Fitting a nanobody to a helix and strand edge of an acyltransferase

A surface that mixes hydrocarbon, charge and backbone poses a chemical problem. A binder must cover the nonpolar side chains without stranding nearby polar groups, which give up water as the two proteins meet. The site considered here, on an acyltransferase from Eubacteriales, combined a helix bearing both oily and charged residues with neighboring strands and loops.

The target sequence was: MPMTEDYFRILKEIFGENLGENSIVNAPIQGACIDNVKIGKNVFINSNTLFMARGGITIEDDVQIAANCQLLSNNNDPYER

The starting binder, a nanobody of 124 residues, was: QVQLVESGGGLVQAGDSLTLSCAASGRTSDIRIMGWFRQHPGKEREFVASIRVSDGSTYYADSVKGRFTISRDDVKNMVYLQMNSLKPEDTAVYYCAALSLRRRGGLDEINMYWGQGTQVTVSS

A model of the two together, with the target as the first chain:
């Protein structure tokens, strides 16, 4: 996998302290409130993942997520249900 | 959106030098890394070289270290790959790549953009 050190620094800019050791999230990556996503150790998240994380998302250690997944925790509901 | 256009490919002899160019246009201010990949016939794309926009740090695949040099003209949004001591094994389609980061109002996007590719053929 190319550009690994520089790519990892970009991941840290997005996820901050919430990106566990030896974890990678492949581009493209899109989402809202990504600082509410907690990613454990040794996690692999393949490309084109959408993180809609207003309500929080936790991904435990050693999880592998296939490409093209949507992770949704949005708690916005104009009807307050 | 970022568009990348490569140029400078061609047919050369083993031992020759060649310079590839890549012009970036569109939302170039979002680009954080530019680089080159190559694809040999029947194989997946492999990393060749990259340059970090913020400070010019460079990285190279072991197979090209000492022979290839990546550089960037930040005023023109151009990236170059100087290829020296070319070998038949360097024959491939070379792709310019850019990694962008856009953060705006709680929305985050990391994207990878690719050029169309330019053929480099090194005859023995």
């Amino acid at each position: 996998m190319p550009m690994t050190e520089d790519y990892f620094r970009i991941l840290k800019e997005i996820f901050g302290e919430n990106l566990g050791e030896n974890s990678i999230v492949n581009a493209p990556i899109q989402g809202a409130c990504i600082d509410n996503v907690k990613i454990g150790k040794n996690v692999f998240i393949n490309s084109n993942t959408l993180f809609m994380a207003r309500g929080g998302i936790t991904i435990e250690d050693d999880v592998q997520i296939a490409a093209n997944c949507q992770l949704l925790s949005n708690n916005n509901d104009p009807y307050e249900r | 959106q970022v568009q990348l256009v490569e140029s400078g490919g061609g047919l050369v002899q083993a031992g020759d030098s060649l310079t590839l160019s890549c012009a970036a246009s569109g939302r170039t201010s979002d680009i954080r890394i530019m680089g080159w990949f190559r694809q040999h016939p029947g194989k997946e794309r492999e990393f060749v070289a990259s340059i970090r926009v913020s400070d010019g740090s460079t990285y190279y695949a072991d197979s090209v270290k000492g022979r290839f040099t990546i550089s960037r003209d930040d005023v023109k949004n151009m990236v170059y790959l100087q290829m020296n001591s070319l070998k038949p094994e360097d024959t491939a389609v070379y792709y310019c790549a850019a990694l962008s980061l856009r953060r705006r109002g709680g929305l985050d996007e990391i994207n990878m953009y690719w050029g169309q590719g330019t053929q480099v053929t090194v005859s023995s």

All structures and outcomes were obtained by computation, and none was measured in an experiment. Residues are numbered sequentially along each chain, not by an antibody convention.

In the starting model, the binder's three variable loops, CDR1 to CDR3, lay against the target helix, and CDR3 also formed backbone hydrogen bonds with target I29, G31 and C33. Each variant was made from the best design so far and compared with it.

Consider first Y59→F in CDR2, where the binder's tyrosine rested against target D6. This replacement was predicted to worsen binding, and the variant could not be placed reliably on the target. Only a hydroxyl group had been removed, and the contacts did not explain the loss.

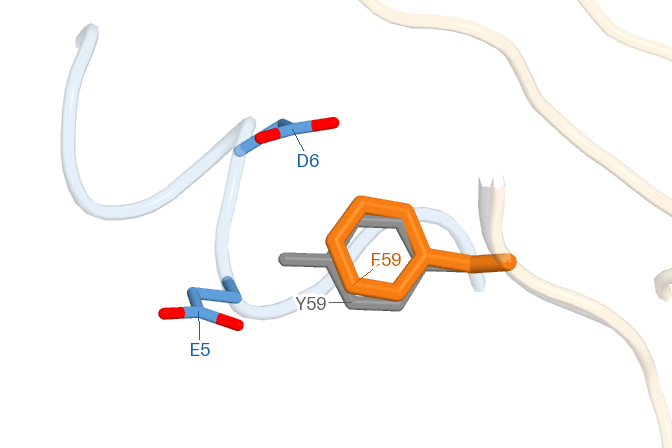
Y59→F is overlaid on the earlier pose near target E5 and D6, with the old side chain gray, the new one orange and target residues blue. Here and below, any dashes link polar atoms that lie close in one sampled model; the discussion ignores those that don't recur across predictions.

The next variant paired Y59→I with L101→P. Besides the tyrosine at target D6, this altered a CDR3 leucine that lay across target I10, E13 and I14. The computed verdict was a loss, with no dependable pose. Proline may have distorted the loop or uncovered the helix, but the two effects could not be separated.

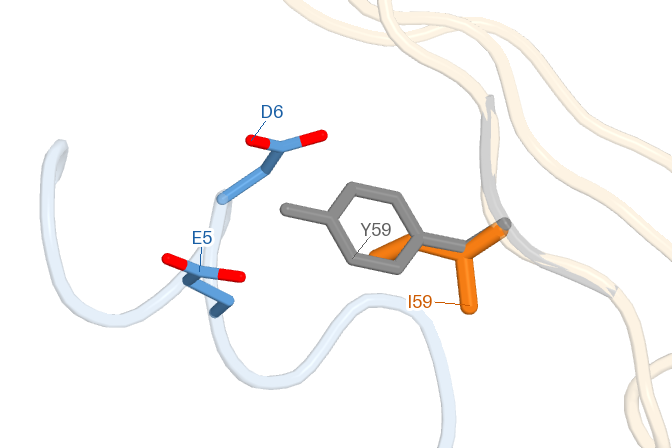
Y59→I is overlaid on the earlier pose beside target E5 and D6.

Should the binder carry Y59→N, trading the ring against target D6 for a small amide, its affinity was expected to hold about steady. The asparagine only grazed D6, while binder M112 picked up a contact with target M1. An aromatic ring was apparently dispensable here, but the starting design remained the reference.

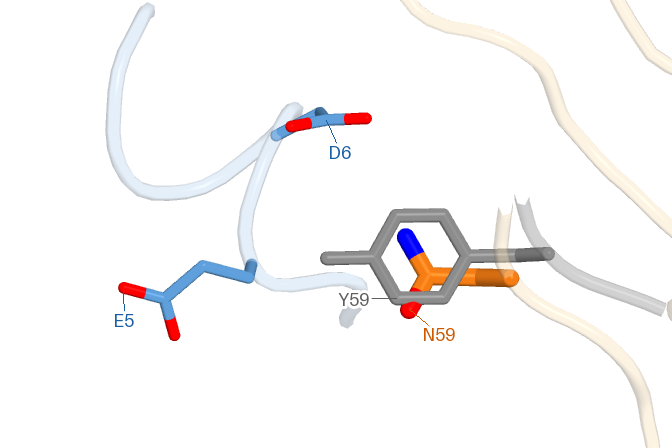
Y59→N is shown with target E5 and D6.

L107→G removed a CDR3 side chain that touched target A32. It tended to worsen predicted binding and left the pose uncertain. Glycine offers no side chain for packing and makes a loop more flexible, and either could have contributed.

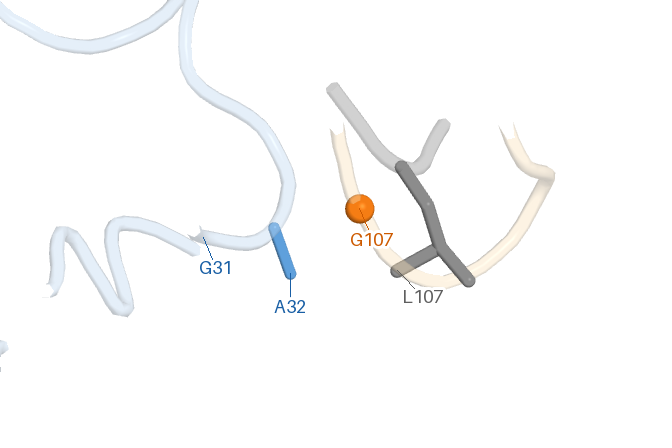
L107→G is shown near target G31 and A32.

R103→W replaced a CDR3 arginine that was hydrogen bonded to the backbone of target E13 and lay against I14. The binding prediction was a loss, and no reliable complex emerged. A rigid indole probably could not reproduce the reach and hydrogen bonding of arginine at this end of the helix.

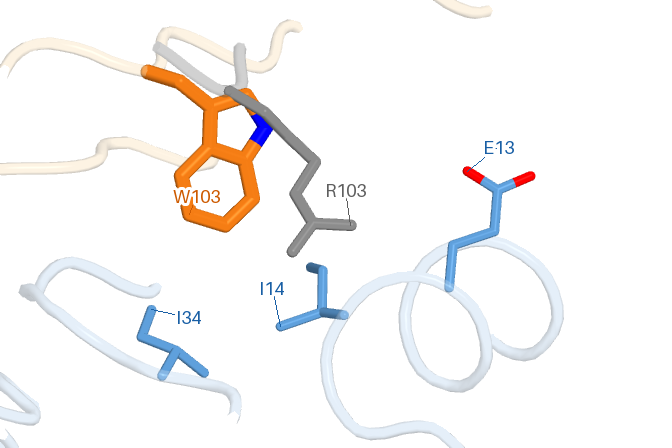
R103→W is shown with target E13, I14 and I34.

With L107→W, which enlarged the leucine touching target A32, affinity was predicted to rise. The tryptophan spread over target Q30, G31, A32, L50 and M52, although binder D108 lost contact with target I34. Glycine and alanine leave room above a strand, and the broad ring probably filled it while reaching the nonpolar residues beyond. This variant became the best design so far.

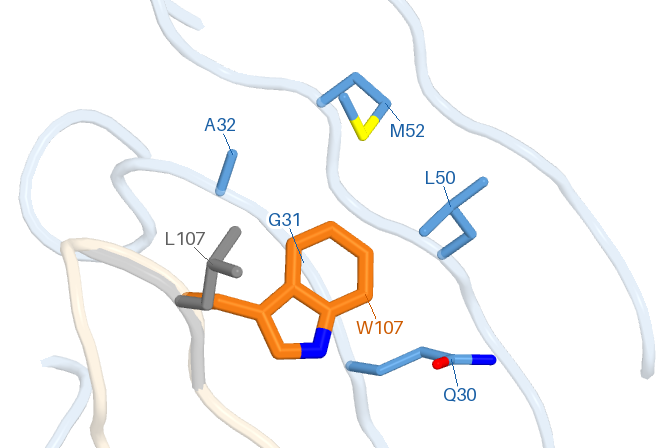
L107→W is shown against target Q30, G31, A32, L50 and M52.

Consider Y59→F again, now with W107 present, at the tyrosine beside target D6. This time it left predicted binding about the same and was not kept. Phenylalanine preserved the D6 contact, suggesting that the hydroxyl mattered little here and that the earlier loss depended on the rest of the design.

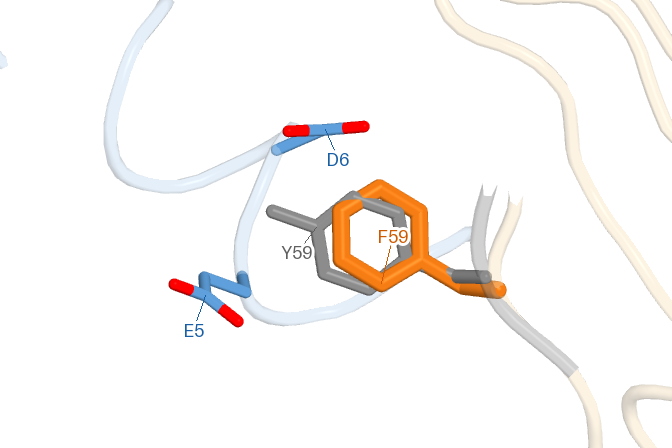
Y59→F is shown beside target E5 and D6.

E109→L changed a CDR3 glutamate that lay against target Q30. The computed result was a large loss, with no trustworthy pose. Leucine may have been a poor neighbor for the polar glutamine, or may have disturbed a loop whose adjacent residues bonded to the target backbone.

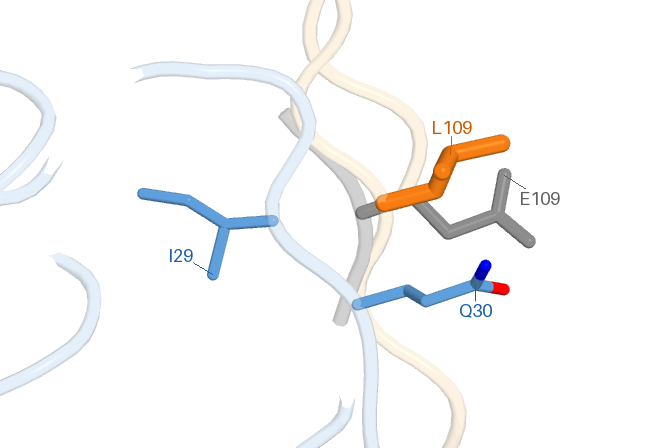
E109→L is shown near target I29 and Q30.

G106→E and I110→M were made together in CDR3. The glycine formed a backbone hydrogen bond with target C33, while the isoleucine formed one with I29 and packed against I10, I14 and I29. With both replacements, affinity was expected to rise. The backbone bonds survived, E106 added packing on C33 and a salt bridge to target R54, and M110 extended its contacts to target Y7 and L11. Binder I33 lost touch with target I10, and binder R103 with I14. Both the new charge pair and the longer, flexible methionine plausibly helped, though neither was tested alone. The pair was carried forward.

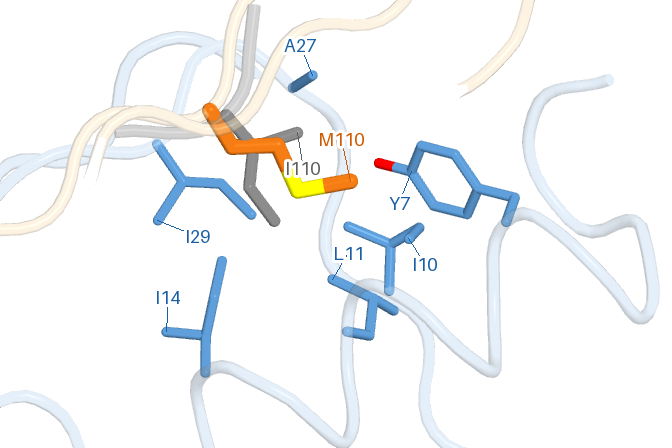
I110→M is shown among target Y7, I10, L11, I14, A27 and I29.

The following variant combined I33→A, at a CDR1 residue touching target D6, with W107→L, at the ring covering target Q30, G31, A32, L50 and M52. It tended to worsen predicted binding. Alanine still reached D6, but leucine retained only A32, and contacts shifted around the start of the target chain. The shrunken contact at 107 was the likelier cause, given the earlier comparison of leucine and tryptophan alone.

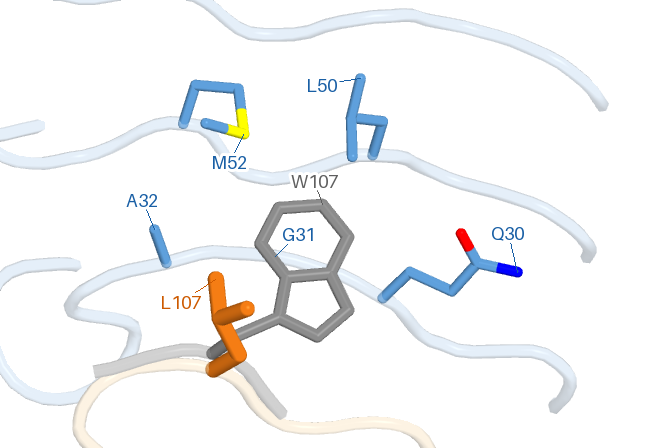
W107→L is shown with target Q30, G31, A32, L50 and M52.

For E109→S, at a glutamate that now only brushed target I29 and Q30, the binding prediction was essentially no change. Serine made the same marginal contacts, and the design stayed as it was. The negative charge seemed unnecessary, so the earlier loss with leucine may have reflected its shape or nonpolar character.

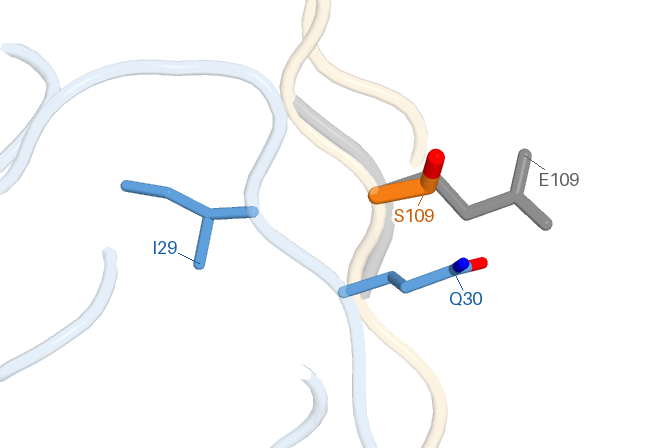
E109→S is shown near target I29 and Q30.

Binder R52 in CDR2 formed a salt bridge with target D6 but also lay against the like-charged R9. Should the binder carry R52→I, its modelled affinity would hold about steady. Isoleucine still touched both residues, while binder S50 gained a hydrogen bond to D6 and binder D55 a salt bridge to R9. These bonds and the relief of repulsion may have offset the lost charge pair. The replacement was not adopted.

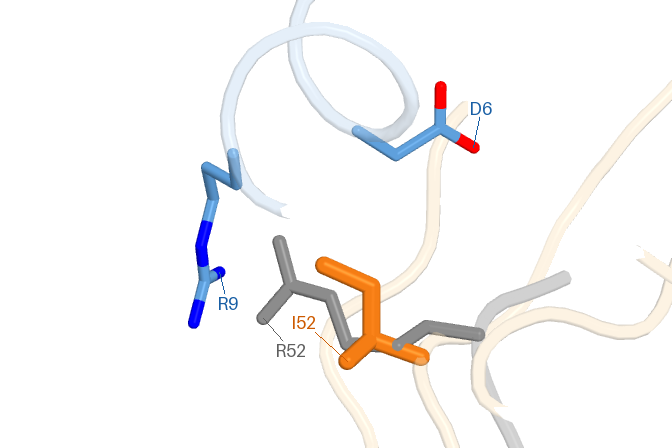
R52→I is shown against target D6 and R9.

Consider R103→G together with D108→P. The arginine bonded to the backbone of target E13, and the aspartate touched I14 and shared a backbone hydrogen bond with G31. Predicted binding became far worse, and the pose was unresolved. Glycine removed the arginine side chain, while proline, which lacks an amide hydrogen, may have disrupted the backbone pairing. Either could have been responsible.

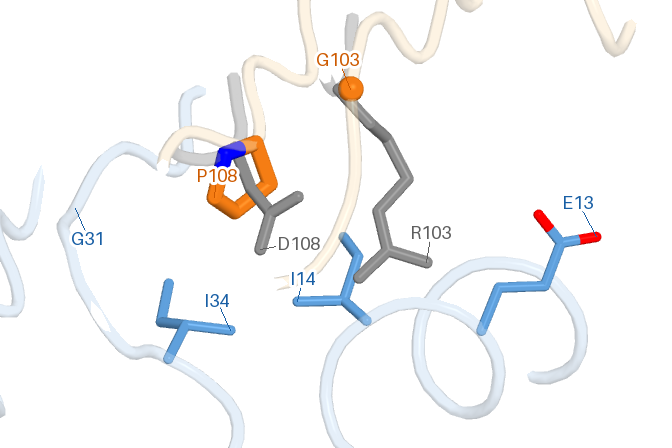
D108→P and R103→G are shown with target E13, I14, G31 and I34.

R103→Y and M110→F altered the same arginine at target E13 and the methionine nestled among target Y7, I10, L11, I14 and I29. The computed outcome was a large loss, without a credible pose. An aromatic ring at 103 had already fared poorly, and phenylalanine may have been too rigid for the methionine's place, but their shares were unknown.

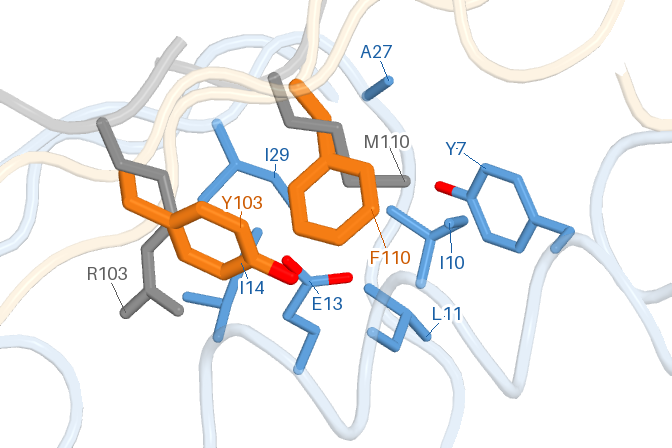
M110→F and R103→Y are overlaid on the earlier pose near target Y7, I10, L11, E13, I14, A27 and I29.

With I33→D, at the CDR1 isoleucine touching target D6, affinity was expected to stay about level. The aspartate kept the contact despite bringing like charges together, and binder F37 lost touch with target M1. Access to water may have softened the repulsion. Isoleucine was retained.

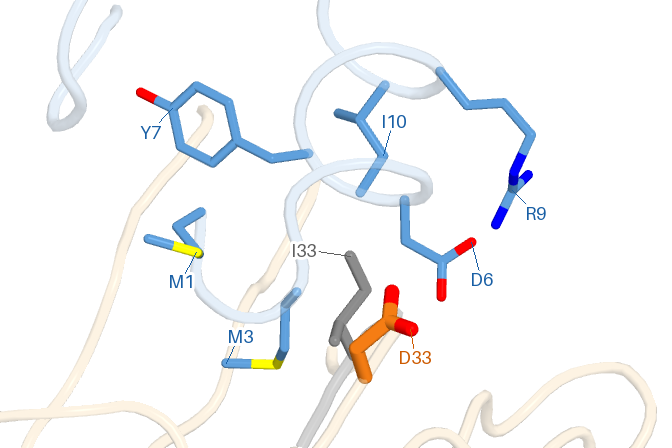
I33→D is shown with target M1, M3, D6, Y7, R9 and I10.

Y59→I was then made alone, at a tyrosine that by now scarcely reached target D6. It improved predicted binding and was carried forward. Isoleucine packed against D6, perhaps because its compact, branched shape fitted better, though so modest a contact change explained little. The result cast suspicion on L101→P in the earlier pair, but the background had also changed.

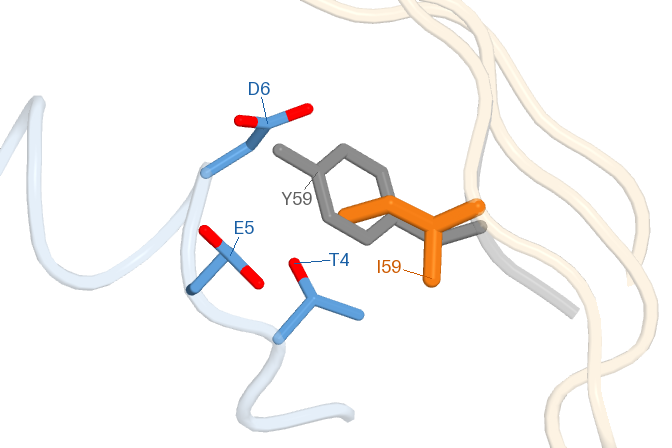
Y59→I is shown beside target T4, E5 and D6.

M110→N put an amide in place of the methionine that contacted target Y7, I10, L11, I14 and I29. The binding prediction was a large loss, and the binder had no well-defined placement. A short polar side chain would probably leave this hydrophobic pocket underfilled and find few hydrogen bond partners there.

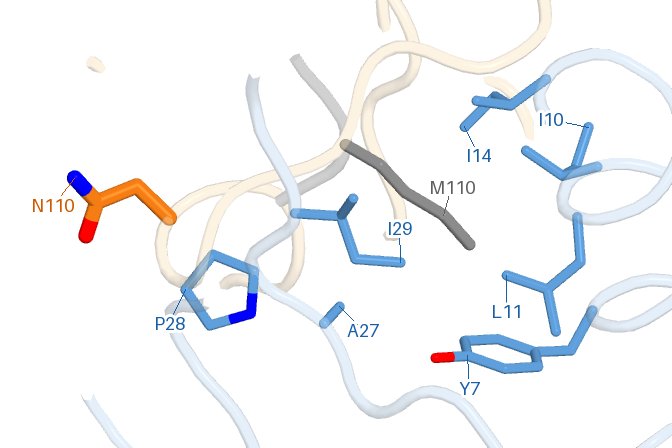
M110→N is overlaid on the earlier pose among target Y7, I10, L11, I14, A27, P28 and I29.

Should the binder carry M112→W, enlarging a CDR3 residue that just reached target M1 and A27, its predicted affinity would change little. Tryptophan packed against M1. Binder I33 and I59 gained contacts with target I10 and T4, respectively, while binder D108 lost target I14. Extra bulk at this margin seemed to buy little, and it was not kept.

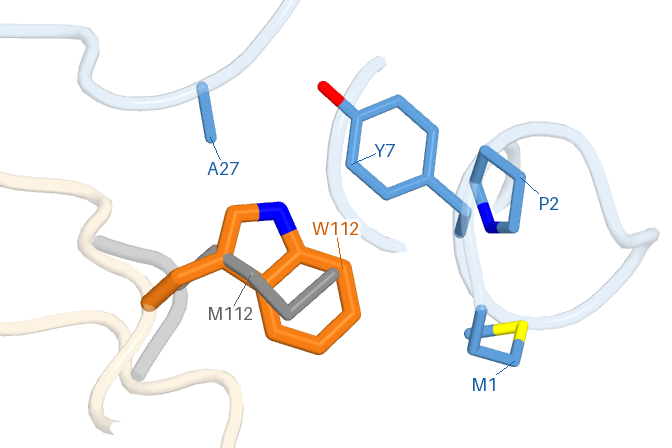
M112→W is shown near target M1, P2, Y7 and A27.

Consider M110→D, which placed a carboxylate where methionine met target Y7, I10, L11, I14 and I29. It made predicted binding far worse and gave no reliable pose. As with asparagine, nonpolar packing was probably lost, here with the added cost of stripping water from a charge.

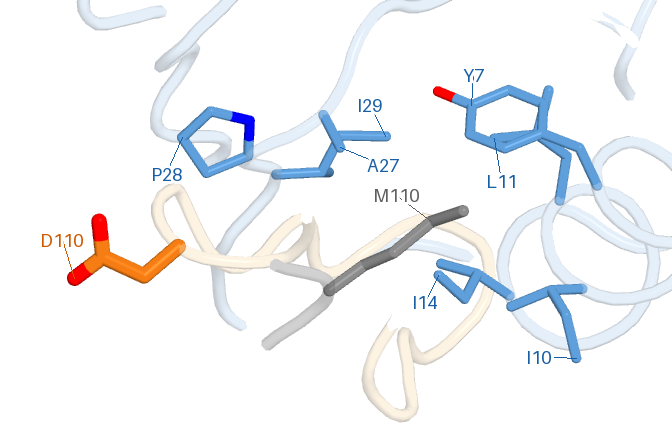
M110→D is overlaid on the earlier pose among target Y7, I10, L11, I14, A27, P28 and I29.

The best design overall carried Y59→I, G106→E, L107→W and I110→M. It was predicted to bind far better than the starting design, although its modelled interface was only moderately certain.

Its sequence was: QVQLVESGGGLVQAGDSLTLSCAASGRTSDIRIMGWFRQHPGKEREFVASIRVSDGSTIYADSVKGRFTISRDDVKNMVYLQMNSLKPEDTAVYYCAALSLRRRGEWDEMNMYWGQGTQVTVSS

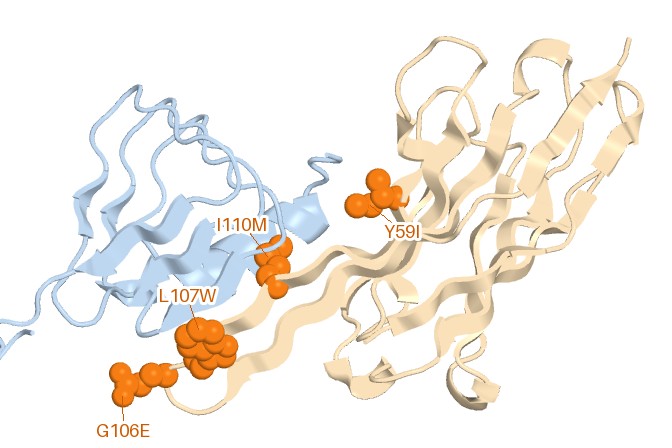
The final complex is shown with the target pale blue, the binder pale orange and the side chains that differ from the start as orange spheres.

The predictions favored an interface carried mainly by CDR3, with backbone hydrogen bonds from binder positions 106, 108 and 110 to target C33, G31 and I29. They favored a broad aromatic side chain at 107, over the target strands, and an aliphatic one at 110, between the helix and target I29. Methionine at 110 did well in combination with glutamate at 106, facing target R54. Binder L99 and L101 covered the helix, and R103 held target E13, with which it formed a salt bridge in the final model. Around target D6 the demands were looser: binder positions 33 and 52 tolerated changes of charge, and isoleucine was preferred at 59.

The predictions argued against polar or charged residues at 110, a small residue at 107, leucine at 109 and giving up the arginine at 103. Proline at 101 or 108 and phenylalanine at 110 also deserved caution, although each was tested only alongside another replacement.